# A nanobody against the winged-helix domain of transcription factor E

This site on the HTH TFE/IIEalpha-type domain of *Ignicoccus hospitalis* transcription factor E posed a problem of mixed chemistry. Its strands displayed tyrosines and isoleucines beside acidic loops, so a binder had to cover nonpolar surface while accommodating charged groups. All structures and binding outcomes described here were computed, and none was measured.

Target sequence: PLEELLEFVRSVAGEDGVRVFKELMRYEDISEEQLTETLGMKPNDVRRALYKLERYGLVRNYKIRNENDGTYIYYWYVDRETLN

Starting nanobody: QLQLVESGGGLVQPGGSLRLSCEASGFTSSTRISAWYRQAPGKQRELVAFIDRNGYTNYADSVKGRFTISRDNAKNTVYLQMNSLRPEDTAIYYCAKSVLLPGGRVEQYWGKGTPVTVSS

Numbering runs sequentially along each chain and follows no antibody scheme.

## The strand face and its rim

The first design combined I33W in CDR1 with L100V in CDR3 and was a far poorer predicted binder than the start. Binder I33 had rested against target I64 and Y75, and binder L100 against target Y62. The altered nanobody could not be placed reliably. Tryptophan may have crowded the strands, or valine fallen short of them, but the effects were not separated.

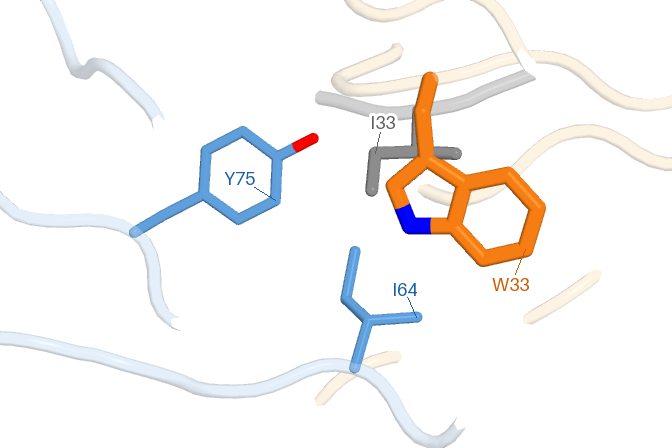
Binder I33W is shown near target I64 and Y75, with the old side chain gray, the new one orange and target residues blue. The close-ups each come from a single predicted structure, whose polar contacts are dashed; some don't hold up in repeat predictions, and the text doesn't count them.

Swapping in N58F in CDR2, with L100R and P102R in CDR3, gave a better predicted binder than the start, and this became the current lead. Binder F58 lay against target N66 and I73, where asparagine had made no lasting contact. Binder R100 stayed on target Y62, reached Y77 and formed a salt bridge with D29. Binder R102 grazed target E81, whereas proline had lacked a steady partner. Both aromatic coverage and positive charge near acids were plausible benefits, though no single swap could be credited.

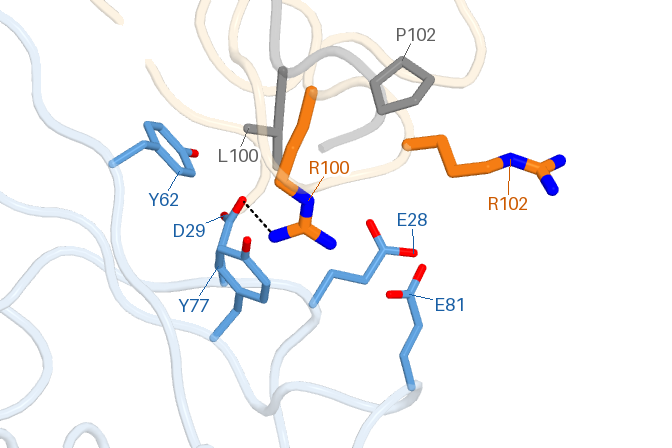
Binder L100R and P102R appear with target E28, D29, Y62, Y77 and E81.

With R32H in CDR1, Y56T in CDR2 and G103E in CDR3, the next design was about as good a predicted binder as the current lead, which was retained. Histidine gave up binder R32's salt bridges to target E28 and D29 and its packing on Y62. Binder Y56 had touched target S31, E33 and Q34, but threonine only brushed Q34. Binder E103 skimmed target R60 and Y77, losing glycine's backbone hydrogen bond to R60. These rim contacts seemed dispensable, or were offset by new ones, such as a hydrogen bond from binder Y37 to target E67.

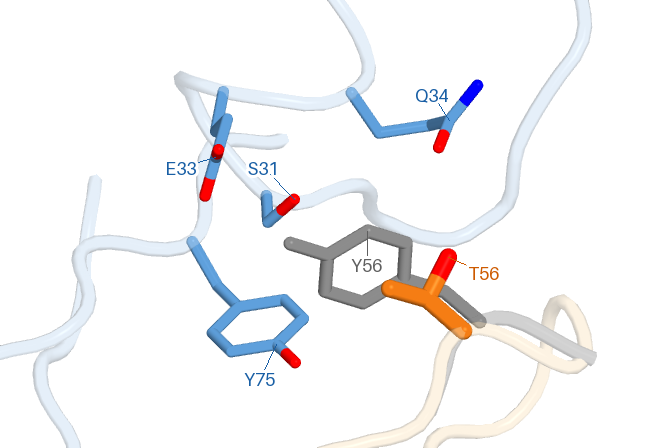
Binder Y56T is drawn beside target S31, E33, Q34 and Y75.

## Around target Y75

D52W alone, in CDR2, produced a far poorer predicted binder than the current lead. Binder D52 had packed against target Y75 and hydrogen-bonded to it, and with tryptophan no dependable binding mode emerged. A short carboxylate readily accepts a hydrogen bond from a tyrosine hydroxyl, so the indole probably removed that pairing, added too much bulk, or both.

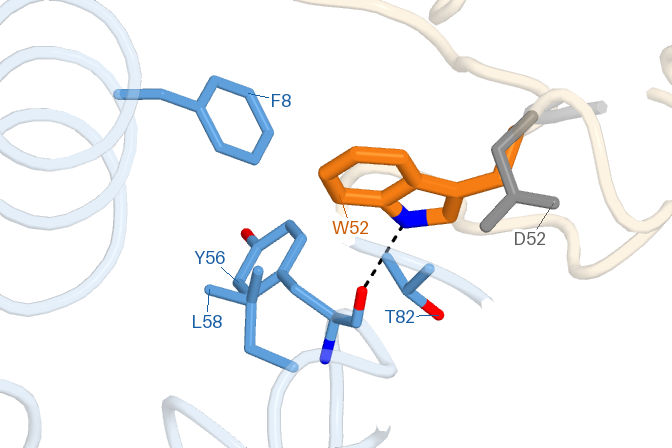
Binder D52W is shown with target F8, Y56, L58 and T82, with the old binder laid onto the new pose.

The design carrying R32N, D52V and Y56H was also a much poorer predicted binder, and its placement was uncertain. The original residues had engaged target E28 and D29, Y75, and the region around Q34, respectively. Because binder positions 32 and 56 had already tolerated other swaps, suspicion fell on valine, whose side chain cannot form hydrogen bonds.

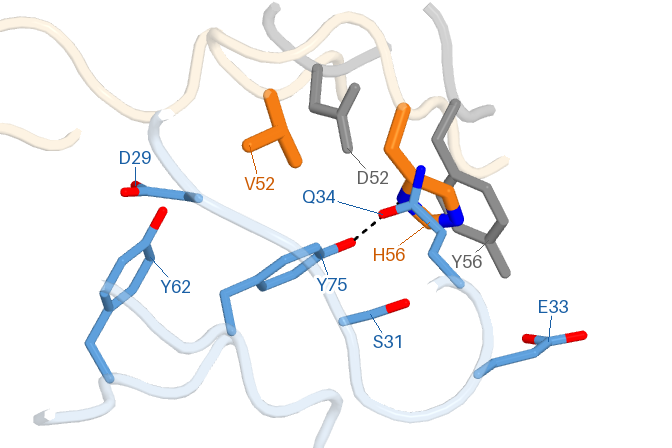
Binder Y56H and D52V appear among target D29, S31, E33, Q34, Y62 and Y75.

The single swap I33V made the current lead a far poorer predicted binder. Although valine is just one carbon smaller, the fit against target I64 and Y75 gave way to an unreliable complex. This suggested that binder position 33 needed the full reach of isoleucine, since nonpolar packing depends closely on shape.

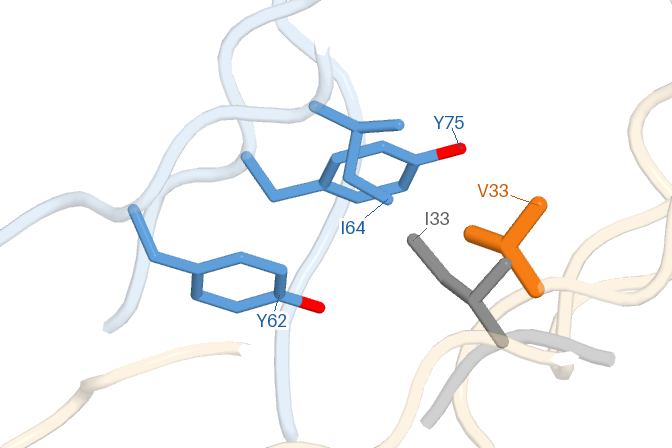
Binder I33V is shown beside target Y62, I64 and Y75.

## The acidic loop and neighbouring tyrosines

R53H and Y56S in CDR2, together with R100Y, yielded a much poorer predicted binder than the current lead. Binder R53 and R100 had formed salt bridges with target E28 and D29, respectively, and binder Y56 had hydrogen-bonded to target E33. No trustworthy arrangement remained to show whether reduced charge, lost packing or the rigid new ring mattered most.

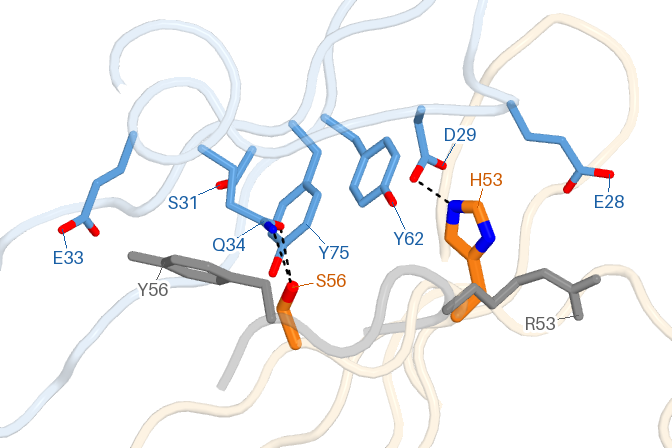
Binder Y56S and R53H are drawn with target residues including E28, D29, E33 and Q34.

Combining I33P, R53S and R100L likewise gave a far poorer predicted binder, whose contacts could not be assigned. The swaps removed two arginines facing the target's acidic loop and the isoleucine lying on target I64 and Y75. Given the result of I33V, proline was a plausible cause, as it is shorter than isoleucine and constrains the backbone.

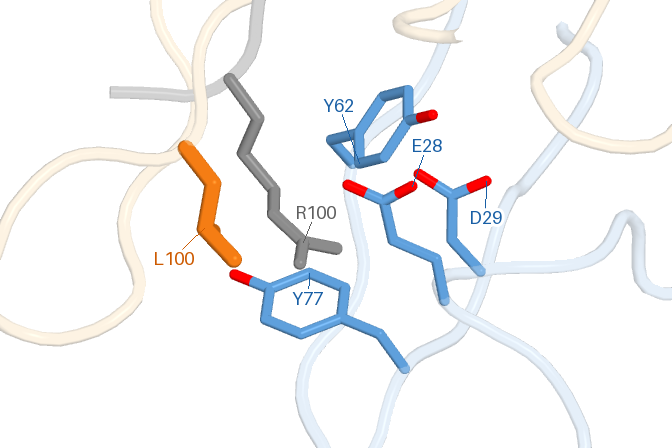
Binder R100L appears near target E28, D29, Y62 and Y77.

The pair R32K and R100M made a poorer predicted binder, leaving the current lead in place. Binder K32 preserved the salt bridges to target E28 and D29, while binder M100 kept target Y62 but lost D29 and Y77. Elsewhere, binder F50 left target Y75, and binder L47 lost its backbone hydrogen bond to target E67. The cost may therefore have been spread across the interface.

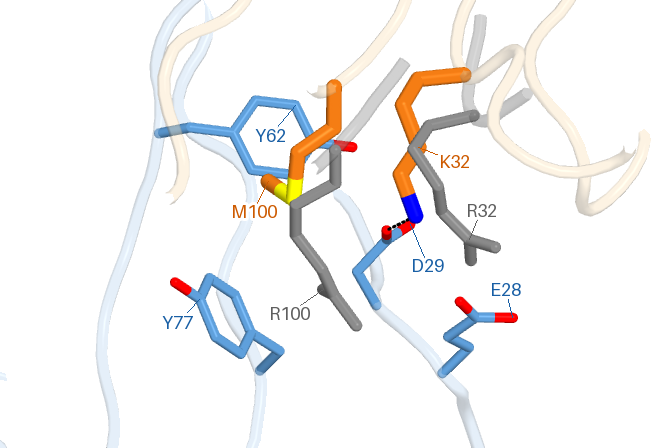
Binder R32K and R100M are shown with target E28, D29, Y62 and Y77.

When R32N, D52M and G103E were introduced together, the result was a far poorer predicted binder. The current lead had used these positions to hold the target's acidic loop, Y75 and R60, but this design found no convincing orientation. As with tryptophan and valine, methionine could not reproduce binder D52's carboxylate, a likely explanation that this combination did not isolate.

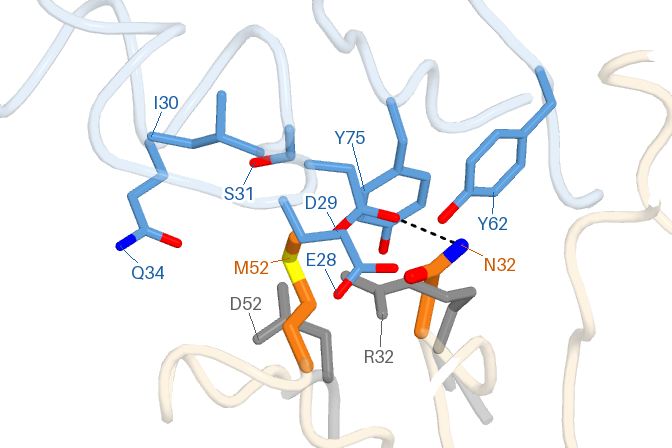
Binder D52M and R32N appear with target residues including E28, D29, Y62 and Y75.

## The edge of CDR1

T31V on its own gave a better predicted binder and was carried forward into the current lead. Neither threonine nor valine at binder position 31 touched the target consistently, so direct contacts did not explain the gain. Exchanging a hydroxyl for a methyl may have influenced how the loop presented binder R32 and I33.

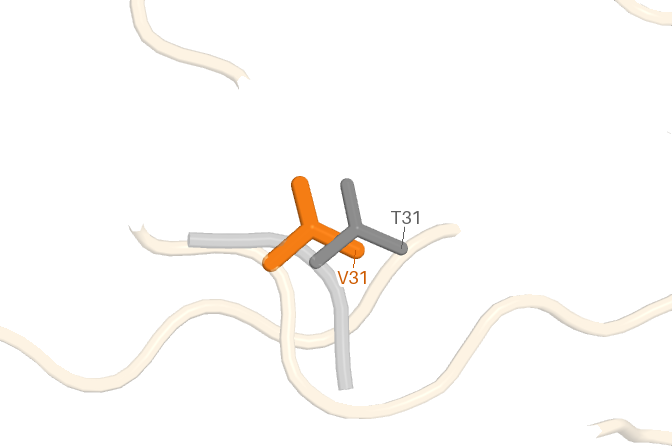
Binder T31V is shown with no target residue close enough to be drawn.

Adding S29F, also in CDR1, left the design a comparable predicted binder, and the swap was not kept. Neither side chain had a steady target partner, so the ring apparently found nothing useful to cover. Elsewhere, binder E46 gained a hydrogen bond to target N68, while binder R53 lost its salt bridge to target E28.

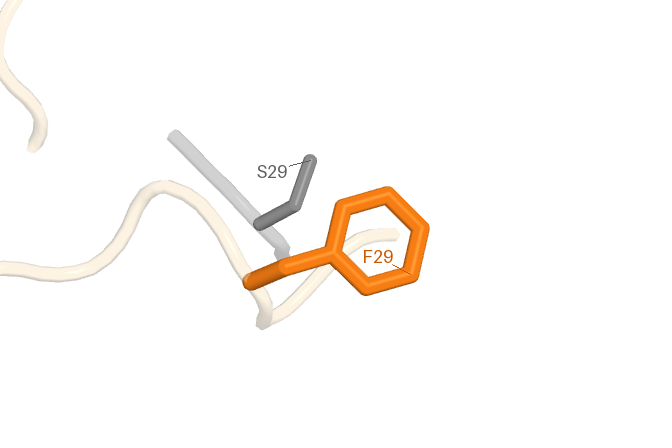
Binder S29F appears without target residues, none being near enough to draw.

## The CDRs across the tyrosine face

R32M, R100I and G103N together gave a far poorer predicted binder than the current lead. Binder M32 touched target Y62 in place of E28 and D29, and binder I100 kept target Y62 and Y77 without bridging to D29. Binder N103 retained the backbone hydrogen bond to target R60 but not the one to E81. Binder F50 also came away from target I64 and Y75. That loosened packing, alongside the lost charges, may have outweighed a new salt bridge from binder R53 to target D29.

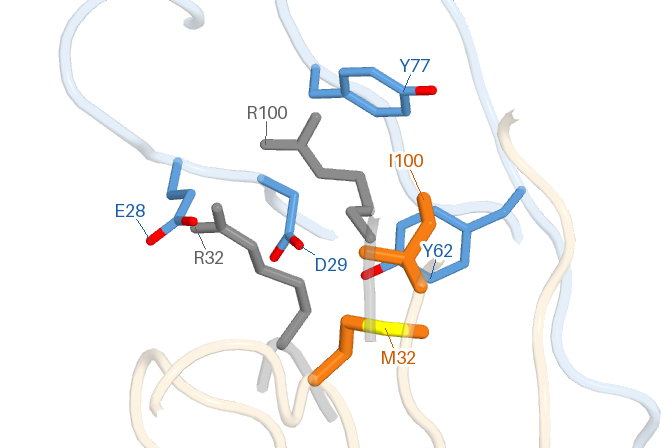
Binder R100I and R32M are drawn beside target E28, D29, Y62 and Y77.

The design with R53S and R100L was a better predicted binder and became the current lead. Binder S53 only brushed target D29, where arginine had paired with E28. Binder L100 lost the salt bridge to target D29 but still lay against Y62 and Y77. The contacts alone did not explain the improvement, although exposed salt bridges can repay little of the cost of desolvating and ordering an arginine. Both swaps had earlier accompanied I33P, which further implicated proline, though that design also lacked T31V.

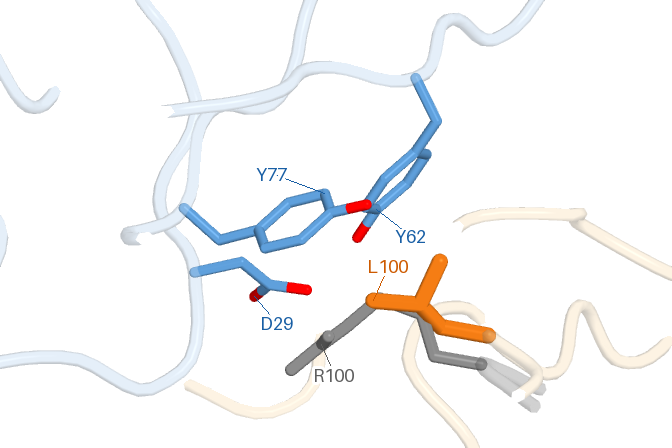
Binder R100L is shown with target D29, Y62 and Y77.

Pairing I33W with D52M produced a far poorer predicted binder than the current lead. Both original residues had met target Y75, with binder I33 also covering target I64, and their replacements left no credible complex. The result agreed with every earlier swap at either position, without apportioning the loss.

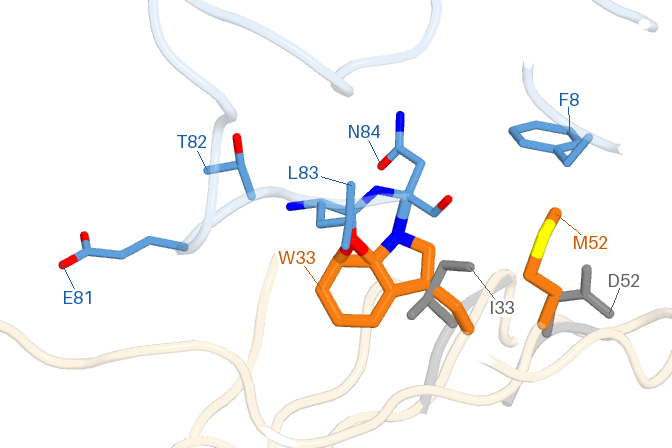
Binder I33W and D52M appear with target F8, E81, T82, L83 and N84, with the old binder laid onto the new pose.

## The whole interface

The best design overall carried T31V, R53S, N58F and P102R, with position 100 returned to leucine. It was a far better predicted binder than the start, and its interface was modelled with confidence.

Final nanobody: QLQLVESGGGLVQPGGSLRLSCEASGFTSSVRISAWYRQAPGKQRELVAFIDSNGYTFYADSVKGRFTISRDNAKNTVYLQMNSLRPEDTAIYYCAKSVLLRGGRVEQYWGKGTPVTVSS

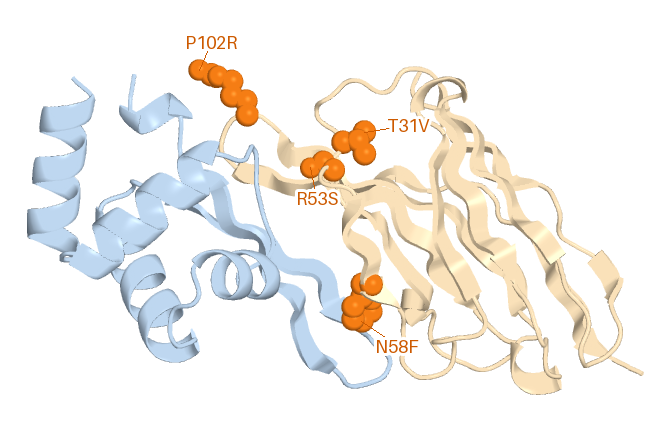
The whole final complex shows the target in pale blue, the binder in pale orange and side chains differing from the start as orange spheres.

The predictions favored a close fit around target Y75, with isoleucine at binder position 33 and a hydrogen-bonding aspartate at 52. Binder F50 and F58 extended aromatic coverage over target I64, N66 and I73, while leucine sufficed at binder position 100 to cover target Y62 and Y77. Around this centre, binder R32 paired with target E28 and D29, and binder R102 with target E81. Backbone hydrogen bonds joined binder L47 to target E67 and N68, and binder G103 to target R60.

The predictions also preferred valine to threonine at binder position 31 and accepted a small polar residue at 53, so not every available salt bridge was needed. They disfavored both designs that replaced binder R32 and R100 together. Above all, they argued against shrinking or enlarging binder I33, or exchanging binder D52 for a nonpolar side chain.